The target is ribosome recycling factor from Vibrionaceae, or possibly one domain of it. The binding site combines a helical surface with neighbouring strands and an arginine-rich loop.

Target sequence: MSGNNKSEIHVIALPSLIHRMGGDTVKQAKQLALSHHCVLKRVRRSRNWQLLGESRHIMPLLIALRAGYPEAMGYLIDKVSIYQKTKVKPTFSMHEQLLHLLSENPNITLSEMMDVTHCSIAQARRARFETEDMDD

Starting design, a 77-residue minibinder: QHFQQAAAEEEEEEDEEITPEKYARLLRRKQALEEAIAAVSKLGGEAAKYLKDELWEDLFDVEDRIEDAEQAQAQQQ

Co-folded model of the target and the binder:
């Protein structure tokens, strides 16, 4: 049950998205991303946003953005385009990596999690706790 | 005036526990922000645009909290 190529989630940083595109446009972008199996989400308590998605879904989303909203979503289009060209490696956060590891290896120990991800013991314990709450 | 009071009433709570009262407060705050955005959208100029963008920041924050609360309720079923 390993995550093959589809398990790689790309994270594209979108600082100050609302001030760059306007809140109405961001609301539209959230819906469009969702329809392409991507997630456009606000980083909690910040003005920064992130687009999360599998590599196979990001290019179709980029095509749709260019086709439908070339000016209104120009900032988003530029950021996704630059990411695709440079293949910058912002992967899952450490917490997200740990959650993914736990979902694929339910019996993994904290020590094994730390060996694989180089996380702290506190990070491993927090991820384990969160996973147990979600499995109920 | 109500837009100002709605912002002042929201104390930050990070816990996952949601009460009907906290959920109702989130819904009232959302409505107040939507009304404020509509009012500001009738104004022109750079100051109005800045204020509108700041109201949208607050609105998305409230919507994120509502979404978290609704997801937590679904998981309790």
């Amino acid at each position: 049950m390993s995550g093959n190529n589809k398990s790689e989630i790309h994270v594209i940083a979108l600082p100050s998205l609302i001030h760059r595109m306007g809140g109405d446009t961001v609301k539209q972008a959230k819906q469009l991303a969702l329809s392409h199996h991507c997630v456009l989400k606000r980083v909690r308590r910040s003005r920064n946003w992130q687009l999360l998605g599998e590599s196979r879904h990001i290019m179709p989303l980029l095509i749709a953005l260019r086709a439908g909203y070339p000016e209104a979503m120009g900032y988003l289009i530029d950021k996704v385009s630059i990411y695709q060209k440079t293949k910058v490696k912002p992967t899952f956060s450490m917490h997200e990596q740990l959650l993914h590891l736990l979902s694929e290896n339910p019996n993994i120990t904290l020590s094994e999690m730390m060996d694989v991800t180089h996380c702290s013991i506190a990070q491993a314990r927090r991820a384990r706790f969160e996973t147990e709450d979600m499995d109920d | 005036q109500h837009f100002q009071q709605a912002a002042a009433e929201e104390e930050e709570e990070e816990d996952e526990e949601i009460t009907p009262e906290k959920y109702a407060r989130l819904l009232r705050r959302k409505q107040a922000l939507e009304e404020a955005i509509a009012a500001v959208s009738k104004l022109g100029g750079e100051a109005a645009k800045y204020l509108k963008d700041e109201l949208w920041e607050d609105l998305f924050d409230v919507e994120d909290r509502i979404e978290d609360a609704e997801q937590a309720q679904a998981q309790q079923q």

All structures and binding outcomes here are computed predictions, and none has been measured. Each mutant is compared with the baseline, the best design so far.

## Mutant 1

What happens with phenylalanine in place of Lys49 and serine in place of Glu54, both in binder helix 3?

Result: Predicted affinity falls sharply. Glu54 had a hydrogen bond to the target's His19 and a salt bridge to Arg47, while Lys49 only grazed His19. Neither replacement holds a steady contact. Losing Glu54 is the likelier cause, but the swaps are not separated.

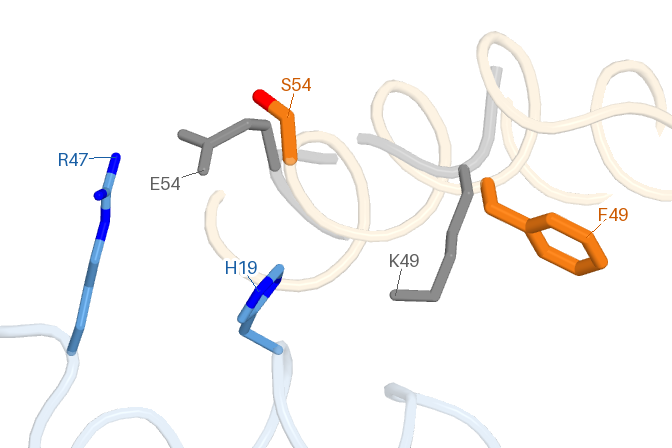
Phe49 and Ser54 near target His19 and Arg47, with old side chains gray, new ones orange and target residues blue. The close-ups each come from a single predicted structure, whose polar contacts are dashed; some don't hold up in repeat predictions, and the text doesn't count them.

## Mutant 2

How does phenylalanine in place of Asp61, in helix 3, fare?

Result: Predicted affinity holds about level. The ring still rests against the target's Arg42 but cannot form aspartate's salt bridge, suggesting that this charge pair is dispensable.

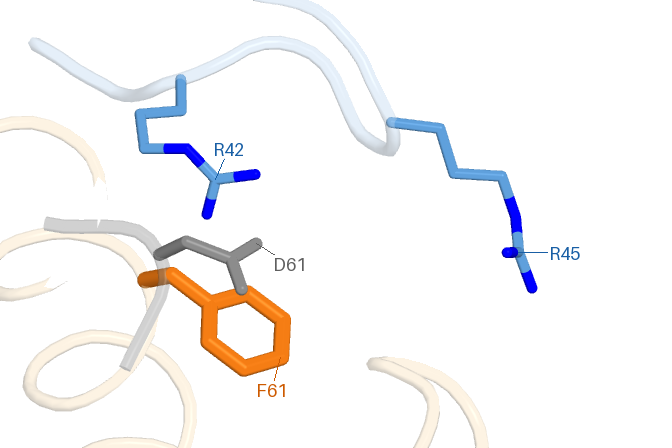
Phenylalanine in place of Asp61, with target Arg42 and Arg45.

## Mutant 3

What about histidine in place of Trp56, in the same helix?

Result: There is little change in predicted affinity. Tryptophan lies across the target's Ile18, Gly23, Asp24 and Lys27. Histidine keeps Ile18 and Gly23, so a smaller ring seems sufficient.

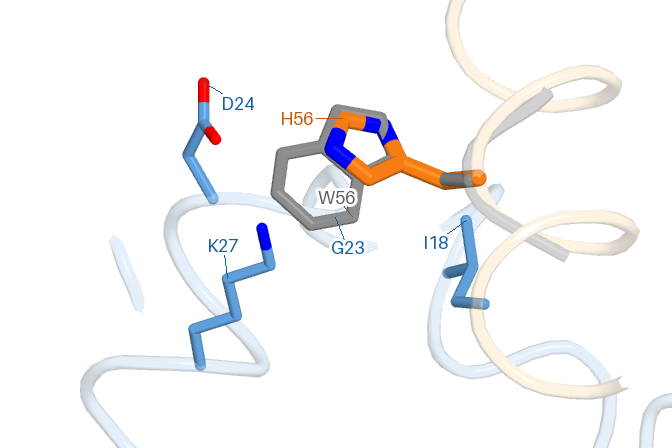
Histidine in place of Trp56, with target Ile18, Gly23, Asp24 and Lys27.

## Mutant 4

What does leucine in place of Tyr50, also in helix 3, do?

Result: Predicted affinity barely moves. Both this position and binder Asp53 stop packing against the target's His19, so that packing apparently contributes little.

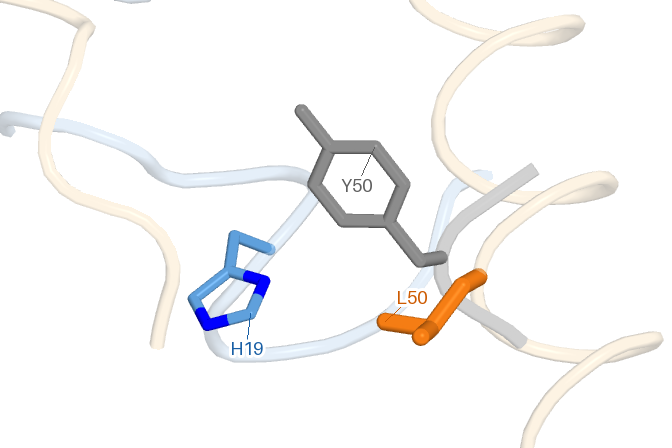
Leucine in place of Tyr50, with target His19.

## Mutant 5

What follows from leucine in place of Glu57, midway along helix 3?

Result: Predicted affinity falls. Leucine keeps glutamate's contacts with the target's Ile18 and Arg47 and adds Arg42, but the salt bridge from binder Glu14 to target Arg45 disappears. A purely hydrophobic side chain may sit poorly among these arginines.

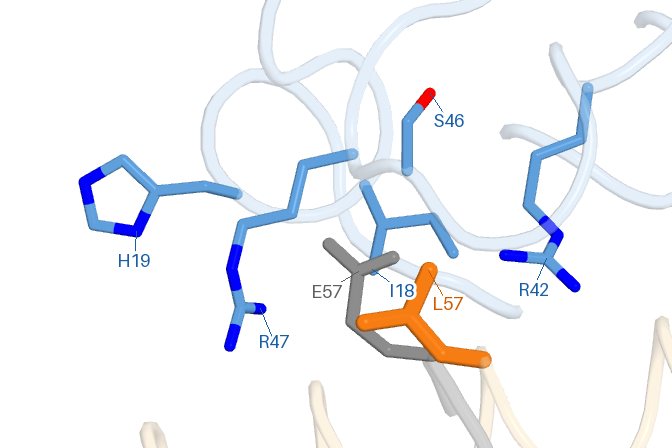
Leucine in place of Glu57, with target Ile18, Arg42 and Arg47.

## Mutant 6

And histidine in place of Asp64, farther along that helix?

Result: The swap lowers predicted affinity. A salt bridge to the target's Arg42 gives way to packing alone, suggesting that the negative charge matters here.

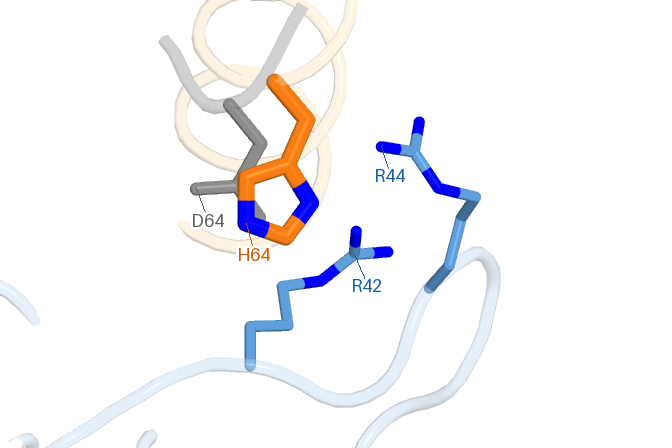
Histidine in place of Asp64, with target Arg42 and Arg44.

## Mutant 7

How does helix 3 respond to methionine in place of Glu57 and aspartate in place of Phe60?

Result: Predicted affinity falls steeply, and the binder can no longer be placed reliably. Phe60 had nestled among the target's Ile18, Val26, Lys27, Lys30 and Trp49. A charge in that largely hydrophobic patch is probably costly, though methionine may share the blame.

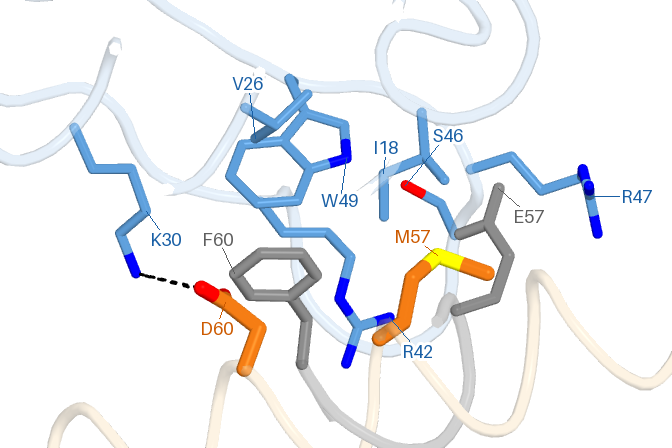
Met57 and Asp60, with target Ile18, Val26, Lys30, Arg47 and Trp49.

## Mutant 8

What does histidine in place of Glu57 do?

Result: Predicted affinity rises, and this becomes the baseline. The position trades the target's Ile18 for Arg42 while keeping Arg47. Leucine also reached both arginines, so the advantage may lie in histidine's flat, polar ring, a shape that can stack against arginine.

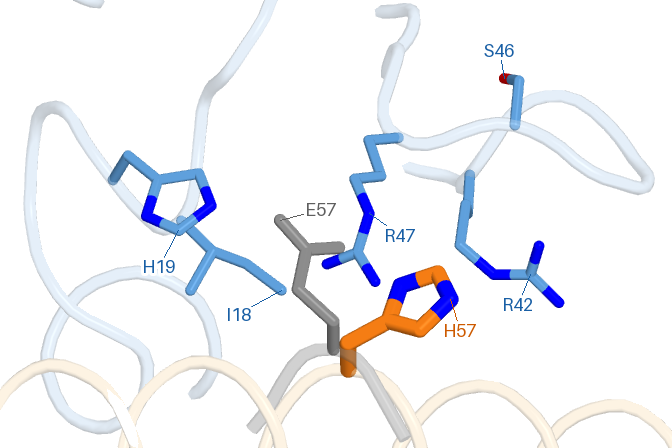
Histidine in place of Glu57, with target Ile18, Arg42 and Arg47.

## Mutant 9

What comes of alanine in place of Glu12, in helix 1, with leucine in place of Asp61?

Result: The pair raises predicted affinity, and both swaps carry forward. The binder shifts, and Ala12 brushes the target's Arg45, where Glu12 had no steady partner. Leu61 gives up the salt bridge to Arg42 but still packs there, while binder His57 leaves that arginine. Neither swap can be credited alone.

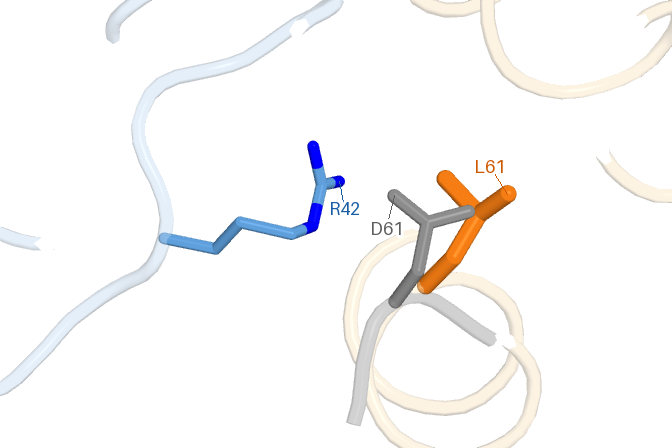
Leucine in place of Asp61 beside target Arg42, with the old binder laid onto the new pose.

## Mutant 10

How does aspartate in place of His57 compare?

Result: A large fall in predicted affinity follows. The binder moves, position 57 leaves the target's Arg47 for Ile18, and binder Asp64 loses its salt bridge to Arg42. Aspartate may be too short to do the ring's job, despite its complementary charge.

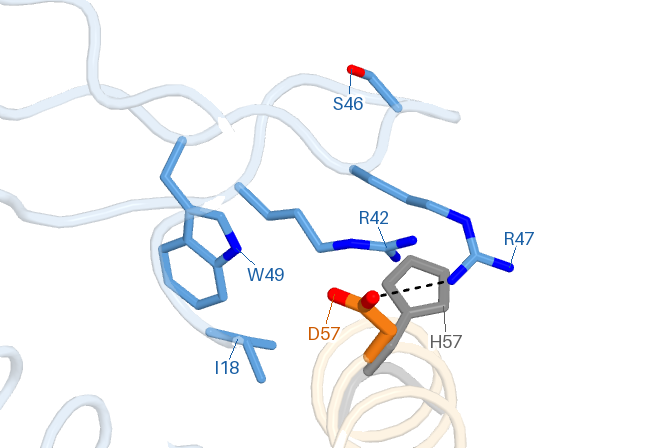
Aspartate in place of His57, with target Ile18, Arg42 and Arg47.

## Mutant 11

What is the effect of alanine in place of Trp56?

Result: Predicted affinity falls a long way. Tryptophan covered the target's Gly23, Asp24 and Lys27, whereas alanine only skims Ile18 and Gly23, and the binder shifts. Glycine leaves the helix surface open, and a methyl group probably cannot cover it as a ring does.

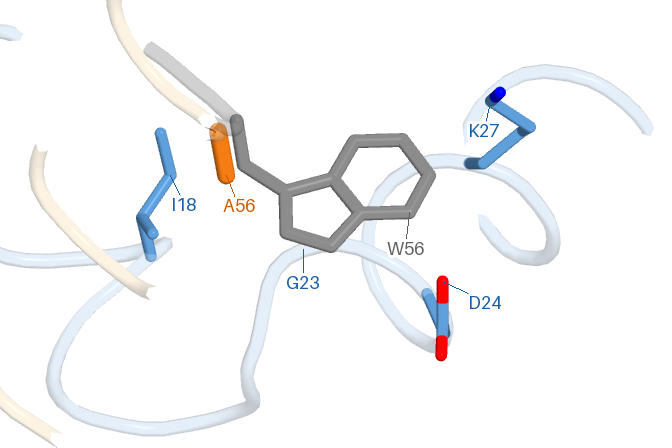
Alanine in place of Trp56, with target Ile18, Gly23, Asp24 and Lys27.

## Mutant 12

What about glutamate in place of Asp68, late in helix 3?

Result: Predicted affinity is essentially unchanged. Either acid forms a salt bridge with the target's Arg44, whose flexibility may accommodate the extra length.

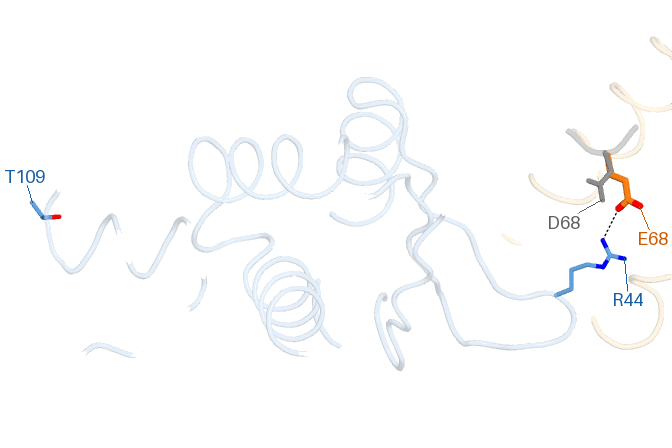
Glutamate in place of Asp68, with target Arg44 and Thr109.

## Mutant 13

How does alanine in place of Gln71, near that helix's end, fare?

Result: Predicted affinity stays about the same. Neither side chain makes lasting contact with the target.

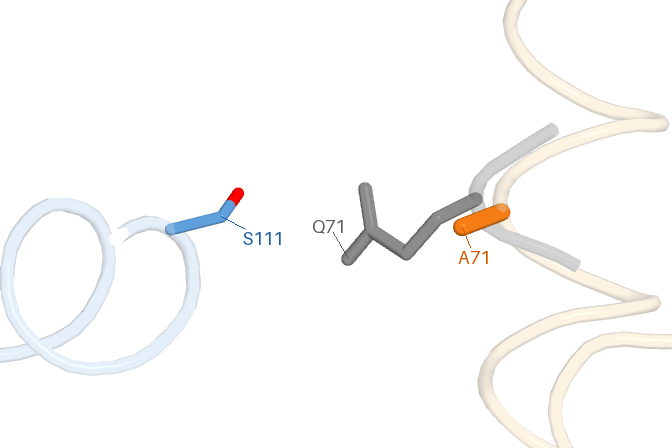
Alanine in place of Gln71, with target Ser111.

## Mutant 14

What happens with arginine in place of Trp56?

Result: Predicted affinity falls heavily, and no dependable binding position emerges. Arginine is large, but it removes the ring over the target's Gly23 and could bring positive charge near Lys27. Size alone seems insufficient.

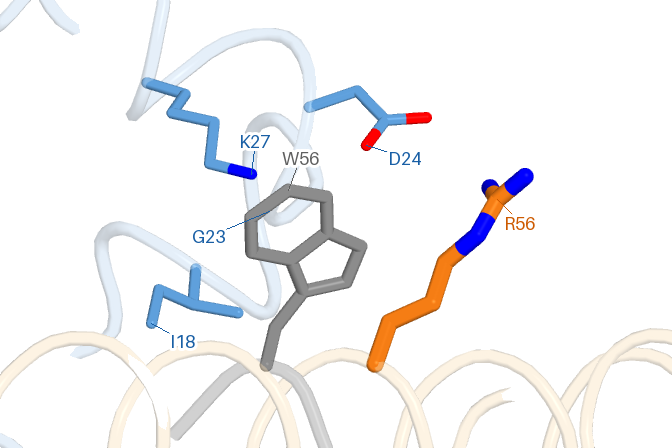
Arginine in place of Trp56, with target Ile18, Gly23, Asp24 and Lys27.

## Mutant 15

What does tyrosine in place of Asp58, in helix 3, do?

Result: Predicted affinity rises, making this the baseline. Neither residue steadily touches the target, so direct contacts do not explain the gain. Binder Glu11 acquires a hydrogen bond to the backbone of target Ser46, possibly an indirect effect.

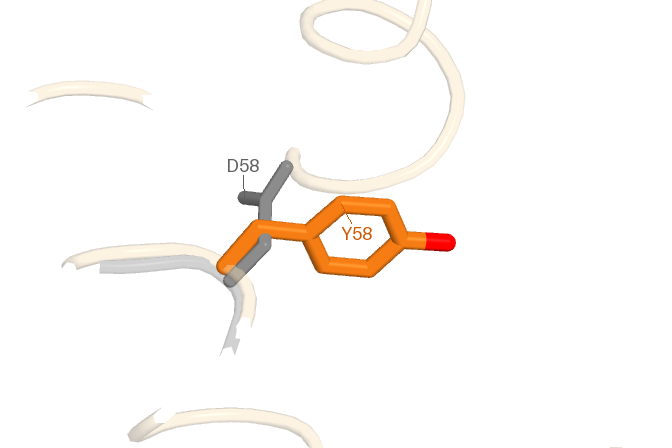
Tyrosine in place of Asp58, with no target residue close enough to draw.

## Mutant 16

What follows from lysine in place of Arg29 and glutamate in place of Ala39, both in helix 2?

Result: No real change appears in predicted affinity. Both positions lack steady target contacts before and after.

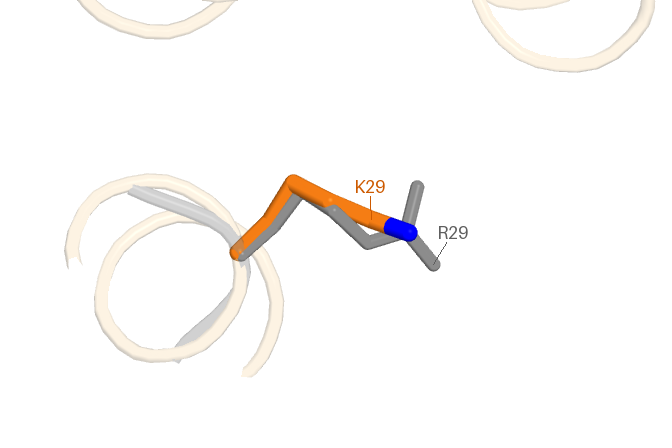
Lysine in place of Arg29, with no target residue close enough to draw.

## What the target wants

The best design is mutant 15, carrying Ala12, His57, Tyr58 and Leu61. Its predicted affinity is far above the starting design's, and its interface is modelled with confidence.

Final sequence: QHFQQAAAEEEAEEDEEITPEKYARLLRRKQALEEAIAAVSKLGGEAAKYLKDELWHYLFLVEDRIEDAEQAQAQQQ

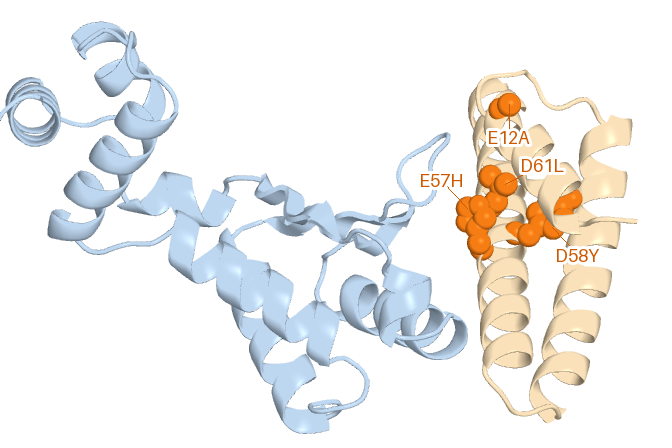
The final complex, with the target pale blue, the binder pale orange and the changed side chains as orange spheres.

The predictions favor a binder whose third helix presents rings to the target. Position 56 suits tryptophan or histidine over the target's Gly23. Phe60 occupies the patch around Ile18, Val26 and Trp49, though it was never swapped alone. At 57, histidine against Arg47 does best among the residues tried.

Around these rings, acids meet the target's arginines: binder Glu54 pairs with Arg47, Asp64 with Arg42, and either acid at 68 with Arg44. The binder's loop residues Glu14 and Asp15 add salt bridges to the same arginine-rich stretch. Position 61 can be hydrophobic, and leucine there is favored alongside Ala12. Tyrosine at 58 helps for reasons that remain unclear.

The predictions argue against alanine or arginine at 56, leucine or aspartate at 57, and histidine at 64. More tentatively, since these swaps came in pairs, they discourage removing the acid at 54 or putting one at 60.